The starting design is a helical minibinder of 74 residues, and it has no well-defined seat on its target, the bacterial ribosomal silencing factor RsfS. Every structure here is modelled, and every effect on binding is predicted from the modelled interfaces rather than measured.

The target sequence is MEPLELAKKVVEILDELKAENIVMLDVKGMTPMCDYFVIATIISPLQSQAIVDRLEQFGKQQKVPRNLEGGPSSKWILVDLGDVIVHLFGKEERLYYNLEELWKRKS

The starting binder sequence is DFVKRLKKAKNAEEIVEAFVDWLAEEYGEEELEEILRKFGKRIYIKILARFQRALESEDPEEEIEEILKKLKKR

This is the structural model for those sequences.
Amino acid sequence: MEPLELAKKVVEILDELKAENIVMLDVKGMTPMCDYFVIATIISPLQSQAIVDRLEQFGKQQKVPRNLEGGPSSKWILVDLGDVIVHLFGKEERLYYNLEELWKRKS
Amino acid sequence: DFVKRLKKAKNAEEIVEAFVDWLAEEYGEEELEEILRKFGKRIYIKILARFQRALESEDPEEEIEEILKKLKKR
């Protein structure tokens, strides 16, 4: 699956599970880590666990990497799917780290 | 200078380039992949975000030096 299609499927999963303010950033060429960041706000550990479980199932089906940093109660969870890295933030942590500004393309 | 290079950075790509070069000089290119693996992706991204916040502070040079001091302690 192409990286953009993988990122779009991730956005669908996050939207289905009610993550808020979902943003996709094209970071190809800016970092060797991946092609896309997908950033969303989470509001509870239960929601976080459901999202992580779905993303791990999805990654297994697509035969992509599935590395997790942070537990379900963390205010910043990183799900590494290879070409796509998913960032699940609590509201305050999202504003503090401000990855959207750091990684936005300047054109 | 690393600090001067960070002050001139316009985006994440230039911050990444400066930081990767600093890591290579500090630890050697042979060690760099292991160091990045040891960091984990959240820690690496957090450090880049801290550099950006330092550049926006009242004393960027002092803040950047504090970040580097903590990195060297591991």
């Amino acid at each position: 699956m192409e990286p953009l299609e993988l990122a779009k499927k991730v956005v669908e999963i996050l939207d289905e599970l009610k993550a808020e303010n979902i943003v996709m950033l094209d970071v190809k060429g800016m970092t060797p880590m991946c092609d896309y960041f997908v950033i969303a706000t989470i509001i509870s550990p239960l929601q976080s666990q459901a999202i992580v479980d779905r993303l791990e199932q999805f990654g297994k089906q697509q035969k992509v990497p599935r590395n997790l940093e942070g537990g379900p109660s963390s205010k910043w969870i990183l799900v590494d799917l290879g070409d796509v890295i998913v960032h699940l933030f609590g509201k305050e942590e999202r504003l503090y780290y401000n990855l959207e500004e750091l990684w936005k393309r300047k054109s | 200078d690393f600090v001067k290079r960070l002050k001139k950075a316009k985006n994440a790509e230039e911050i990444v380039e400066a930081f990767v070069d600093w890591l290579a000089e500090e630890y050697g290119e042979e060690e760099l992949e292991e160091i990045l693996r040891k960091f984990g992706k959240r820690i690496y991204i957090k450090i880049l975000a801290r550099f950006q916040r330092a550049l926006e502070s009242e004393d960027p040079e002092e803040e950047i030096e504090e970040i580097l001091k903590k990195l060297k302690k591991r």

Each variant is made from the working design, the best binder so far, and edits always refer to the binder.

K41Y/R42F/L48N, when compared with the starting design, produces looser predicted binding. Two positive side chains on helix 4 become aromatic, and a leucine becomes polar. Neither binder can be placed reliably, so contacts offer no explanation, and the edits are dropped.

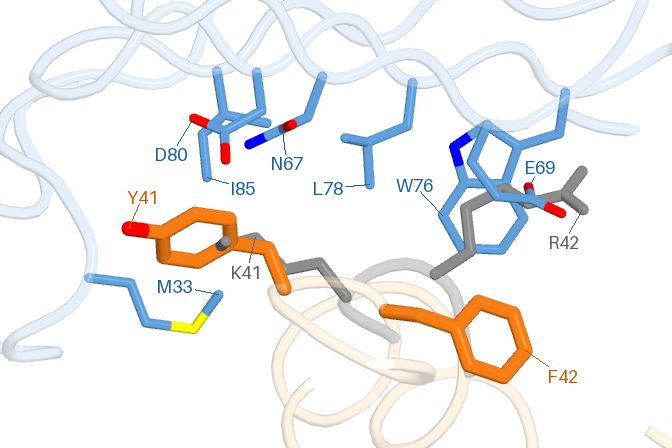
K41Y and R42F are shown with target M33, E69, W76 and D80, with old side chains in gray, new ones in orange and target residues in blue. Here and below, any dashes link polar atoms that lie close in one sampled model; the discussion ignores those that don't recur across predictions.

The K41S/A49E/R53Y mutation is predicted to compromise affinity for the target. Helix 4 loses two positive charges and gains a negative one, and the binder still finds no definite site. The starting design stands.

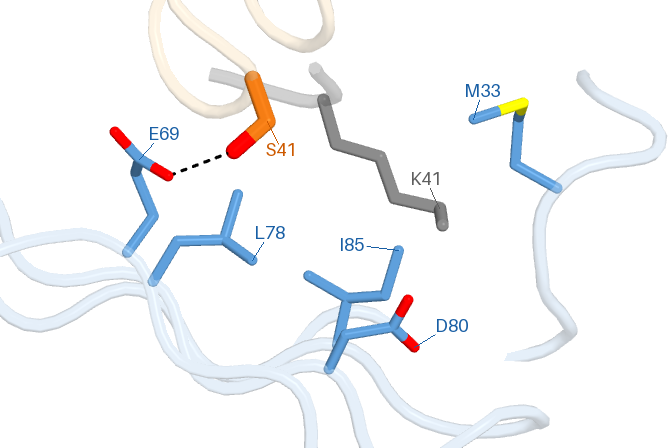
K41S is shown with target M33, E69, L78, D80 and I85.

Should V16I/G40Y/A49V be made, recognition of the target is expected to deteriorate. The edits add bulk to helix 2, a loop and helix 4, respectively. The binder's placement stays uncertain, and none is kept.

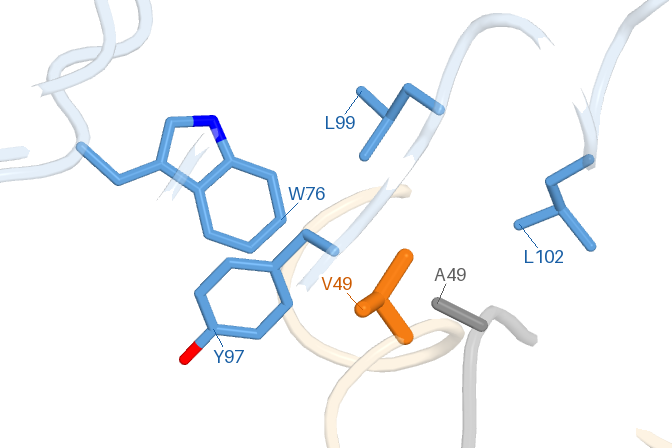
A49V is shown with target W76, Y97, L99 and L102.

R42Q/L48N/R53P is computed to be unfavorable for binding. Proline lacks the backbone hydrogen that a helix uses for bonding and may disturb helix 4, but without a settled interface the cause cannot be traced. The starting design remains the working design.

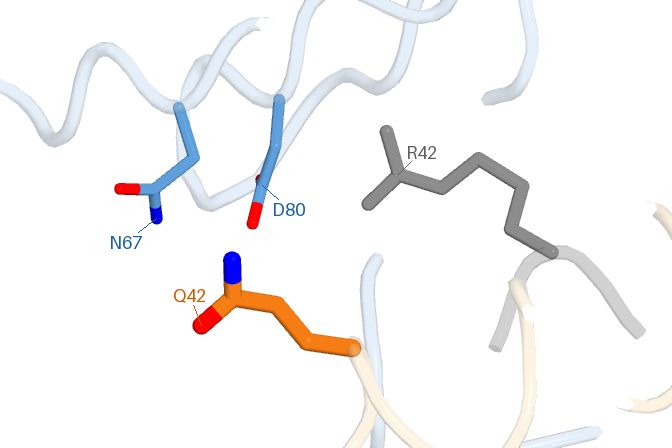
R42Q is shown with target N67 and D80, the old binder superimposed on the variant's placement.

With K10E/Q52N/R53V, the binder is expected to bind more tightly. It now takes up a definite position. On helix 4, V53 rests against target Y96 and Y97, and N52 against target L102, while the loop residue E10 only grazes target K106. A compact nonpolar valine plausibly suits the two aromatic rings better than a long, charged arginine, although the three edits are not separated. All three enter the working design.

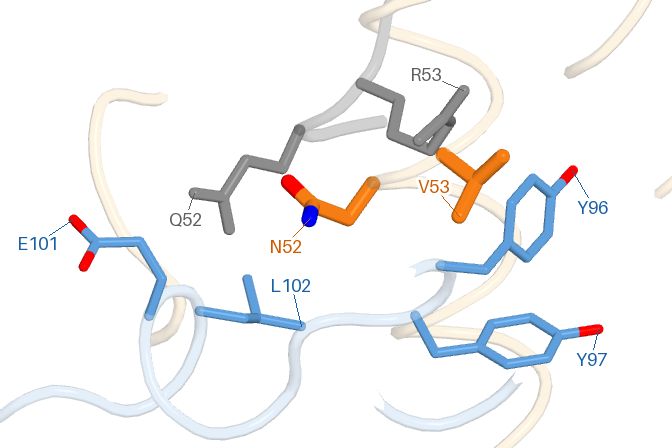
R53V and Q52N are shown with target Y96, Y97, E101 and L102.

V53W, when compared with the working design, produces looser binding in the model. The valine lies against target Y96 and Y97, whereas with tryptophan the whole binder loses its defined position. This single edit suggests that hydrophobicity is not enough here, and that the indole ring is too large. Valine stays.

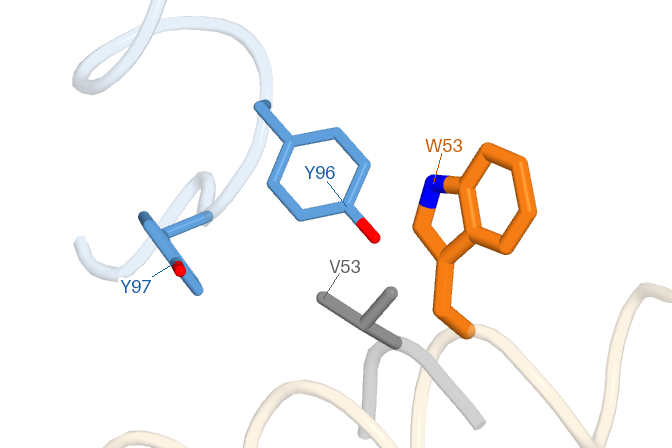
V53W is shown with target Y96 and Y97.

The E13N/A49F/R50Y mutation severely compromises predicted affinity. In the working design, E13 on helix 2 brushes target G29 and M30, A49 sits against target W76, and R50 lies along target Y97. The variant has no clear docking arrangement and is discarded. A phenyl ring in place of a methyl group may hold helix 4 off the surface, though the other edits could contribute.

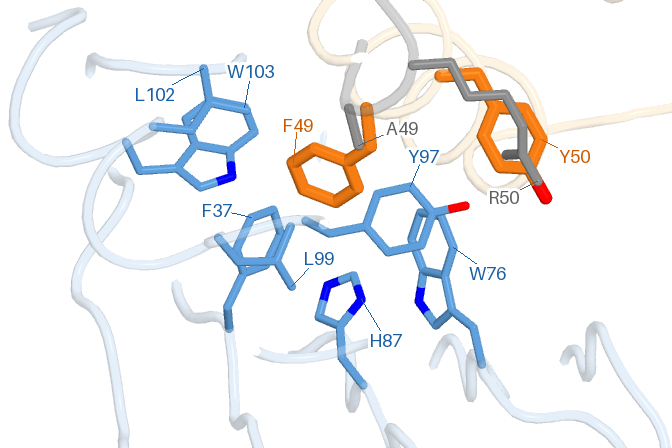
A49F and R50Y are shown with target residues including W76, Y97, L99 and L102.

Should N11T/E13N/K46R be made, recognition is predicted to deteriorate. Binder N11 and E13 make only glancing contacts, but K46 on helix 4 lies against target E69 and W76 and hydrogen-bonds to the W76 backbone. After the edits, the binder cannot be located with confidence. Arginine keeps the charge, yet its broad tip may fit less well than lysine's. The set is rejected with no single edit shown to be responsible.

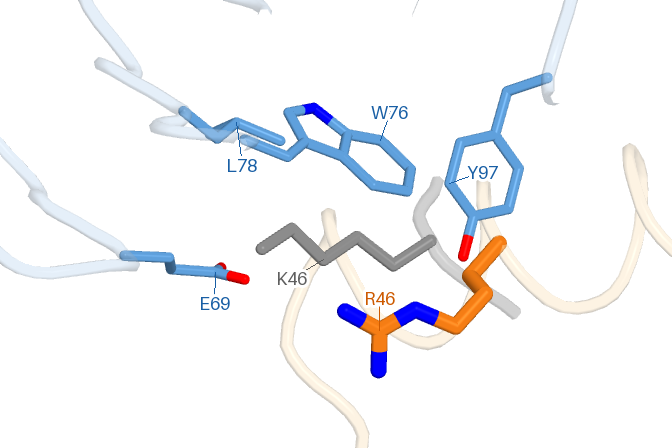
K46R is shown with target E69, W76, L78 and Y97.

K46Y is unfavorable for modelled binding. This edit alone leaves the binder without a settled position. Lysine is retained, and the likely inference is that its flexible chain and amino group suit the acidic target E69 and the backbone of target W76 better than a rigid, neutral ring does.

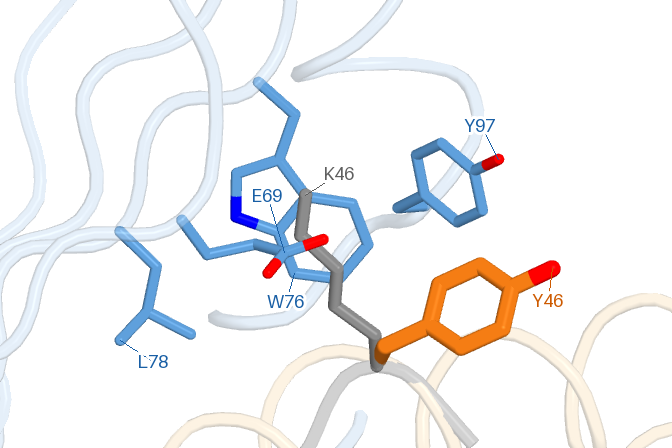
K46Y is shown with target E69, W76, L78 and Y97, the variant superimposed on the earlier design's placement.

With N11D/I43K/I45Y, tighter binding is expected. On helix 4, I45 meets a largely hydrophobic patch of target M33, F37, L78, I85 and H87. Tyrosine gives up L78 but also reaches target W76 and W103 and forms a hydrogen bond to target T31. Of the other edits, D11 loses a faint contact with target L102 and K43 gains one with target E69. Binder K41 also comes to rest on target L78. A ring that covers the patch while engaging its polar edge is the most plausible source of the gain, though it is not tested alone. All three edits are carried forward.

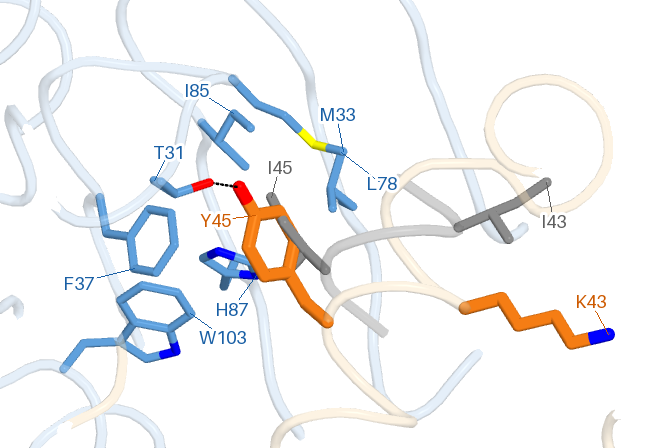
I45Y and I43K are shown with target residues including T31, M33, F37, I85 and W103.

The Y45F/K46Q/A49I mutation is computed to compromise affinity. F45 stays on the hydrophobic patch but loses the hydrogen bond to target T31 and the contact with target W103, and binder V53 parts from target Y96. There are gains too: Q46 hydrogen-bonds to target Y97, I49 reaches target L99, L36 meets target M33, and R42 forms a salt bridge with target E69. New contacts thus need not mean a better interface. The missing hydroxyl or lysine charge may outweigh them, and the working design is unchanged.

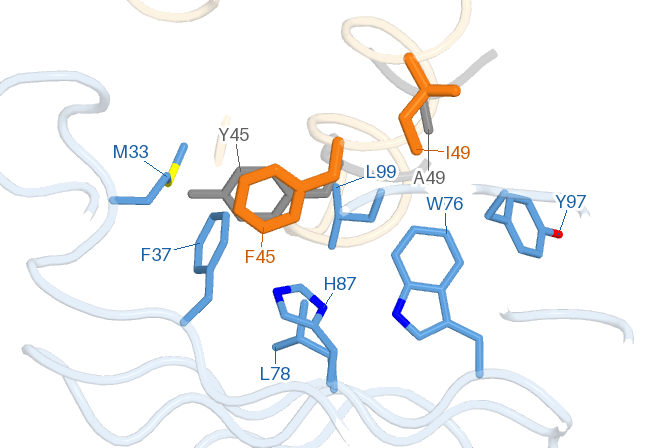
Y45F and A49I are shown with target residues including F37, W76, Y97 and L99.

Should E13R/R42G/R50L be made, recognition is predicted to improve. Binder R42 is heavily engaged, lying against target E69, W76 and L78 and hydrogen-bonding to E69, S74 and the W76 backbone, whereas glycine merely skims L78. L50 settles on target Y97, which the arginine only brushes, and R13 touches target M30 more lightly than glutamate does. Elsewhere, binder V16, L32 and E33 gain contacts with target T31, P32 and M33, respectively, while K41 loses target E69 and L78, and Y44 loses target M33. Removing a long side chain from helix 4 may let helices 2 and 3 close on this target loop, but leucine's fit to Y97 could matter as much. The variant becomes the working design.

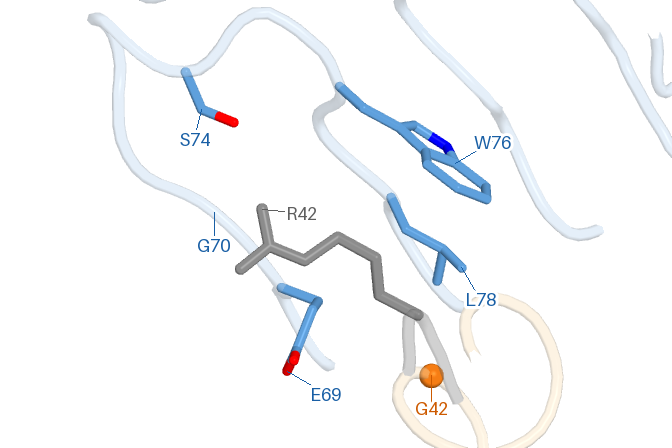
R42G is shown with target E69, G70, S74, W76 and L78.

L36Y is predicted to be unfavorable for binding. On helix 3, leucine touches both P32 and M33 of the target, and tyrosine keeps only M33. Binder L32 also leaves target P32, and Y44 loses its hydrogen bond to target T31. The larger ring appears to disturb the fit along the loop, and leucine is kept.

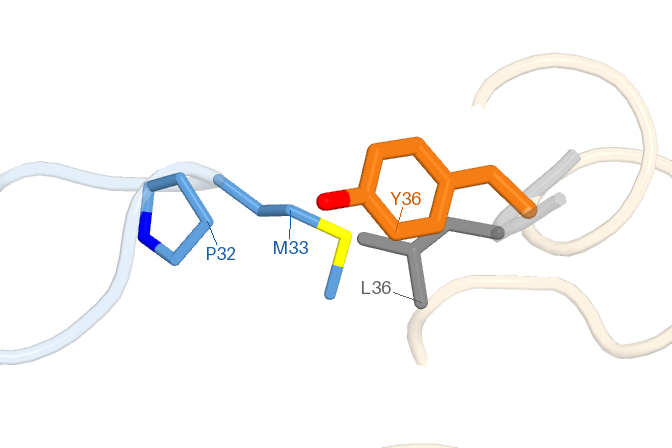
L36Y is shown with target P32 and M33.

With E33L/A49P/N52R, the binder is expected to bind far less tightly. L33 preserves the contact with target M33, P49 adds target L99 and L102 to W76, and R52 adds target E101 to L102. Binder K41 and Y45 gain target I85 and C34, respectively, and only the hydrogen bond from Y44 to target T31 is lost. These contacts hardly explain so large a decline, although proline within helix 4 may strain the backbone. The edits are dropped.

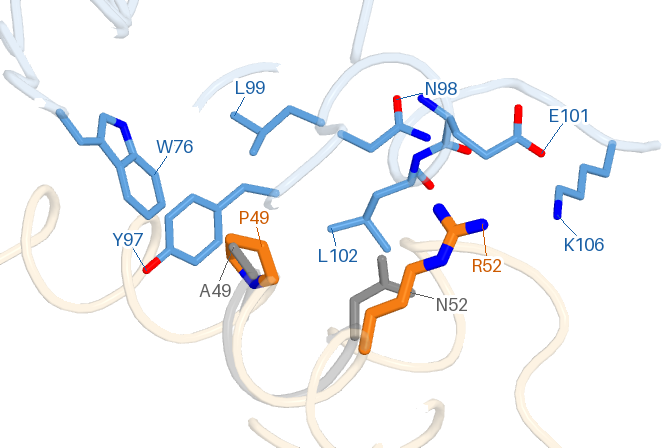
A49P and N52R are shown with target residues including W76, L99, E101 and L102.

K41R, when compared with the working design, produces tighter predicted binding. At the start of helix 4, either side chain forms a salt bridge with target D80 and hydrogen bonds to the backbones of target M33 and G82. Arginine gives up the packing against M33, while Y45 loses a hydrogen bond to the target P32 backbone and K46 loses contact with target L78. The contacts alone do not account for the gain, but the guanidinium group may serve the same polar partners with better geometry. R41 is adopted.

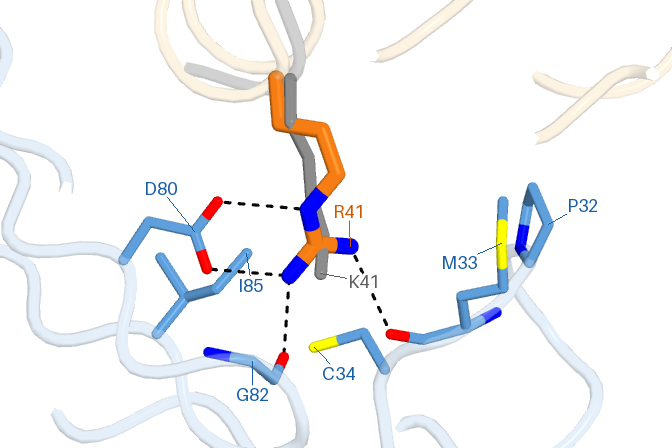
K41R is shown with target residues including M33, D80, G82 and I85.

The A12D/Y45N/V53E mutation is expected to compromise affinity greatly. In the working design, A12 on helix 2 nestles against target L102 and W103, Y45 spans target T31, F37, I85 and W103, and V53 meets target Y96 and Y97. The variant has no dependable placement and is set aside. Pressing two carboxylates and a short amide against mostly nonpolar surfaces probably costs hydration with little return, though each edit's share is unknown.

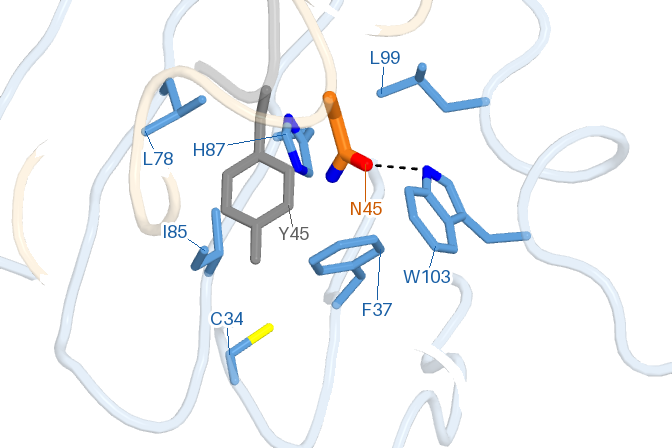
Y45N is shown with target residues including F37, L78, I85 and W103.

Should V16L/R41K/Y45I be made, modelled recognition deteriorates sharply. V16 fits against target T31 and W103, whereas leucine only grazes T31 and M33. I45 finds hydrophobic partners in target M33, F37, W76, L78 and I85, but lacks tyrosine's hold on T31 and W103. K41 keeps the salt bridge and hydrogen bonds of arginine. Although A12 gains a backbone hydrogen bond with target L102, binder L32, E33 and L36 all lose their contacts with the loop at target P32 and M33. A weakened grip on that loop is a reasonable explanation, and the edits are not kept.

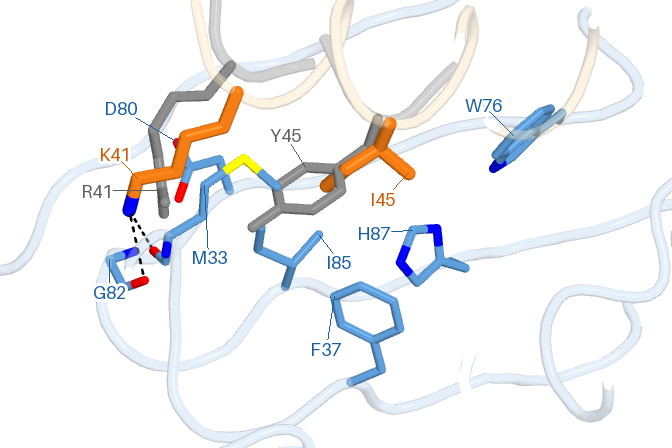
Y45I and R41K are shown with target residues including M33, F37, W76, D80 and I85.

The best design overall is the one obtained with K41R, which differs from the start by K10E/N11D/E13R/K41R/R42G/I43K/I45Y/R50L/Q52N/R53V. It is predicted to bind far better than the starting design, through a confidently modelled interface.

Its sequence is DFVKRLKKAEDAREIVEAFVDWLAEEYGEEELEEILRKFGRGKYYKILALFNVALESEDPEEEIEEILKKLKKR

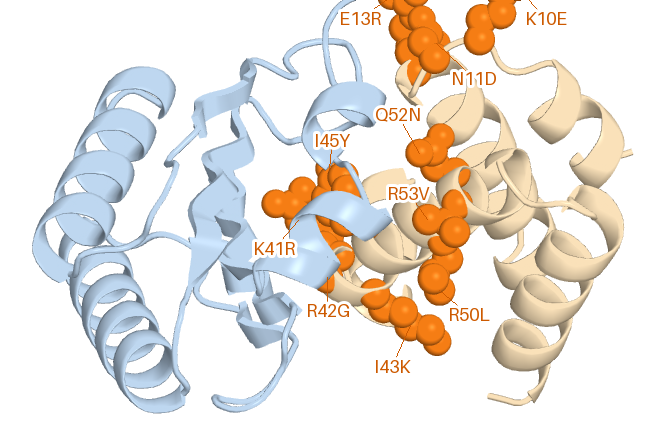
The final complex is shown with the target in pale blue, the binder in pale orange and the side chains that differ from the start as orange spheres.

Against RsfS, the predictions favor a binder whose helix 4 carries most of the interface. At its center they favor tyrosine at position 45, which covers target F37, I85 and W103 and hydrogen-bonds to T31. Beside it they favor two positive side chains, arginine at 41 for target D80 and the nearby backbone, and lysine at 46 for target E69 and W76. Farther along, the preferred design sets modest nonpolar side chains against aromatic ones, with A49 on target W76, L50 on target Y97 and V53 on target Y96 and Y97. Binder A12, V16, L48 and N52 cover the area around target L102 and W103, while R13, L32, E33, L36 and Y44 hold the target loop from M30 to M33, perhaps helped by the room glycine leaves at 42.

The predictions disfavor large aromatic replacements at binder positions 36, 46 and 53, each tested alone. On the less direct evidence of combined edits, they also disfavor proline in helix 4, anything larger than alanine at 49, acidic side chains at 12 and 53, and the loss of tyrosine at 45.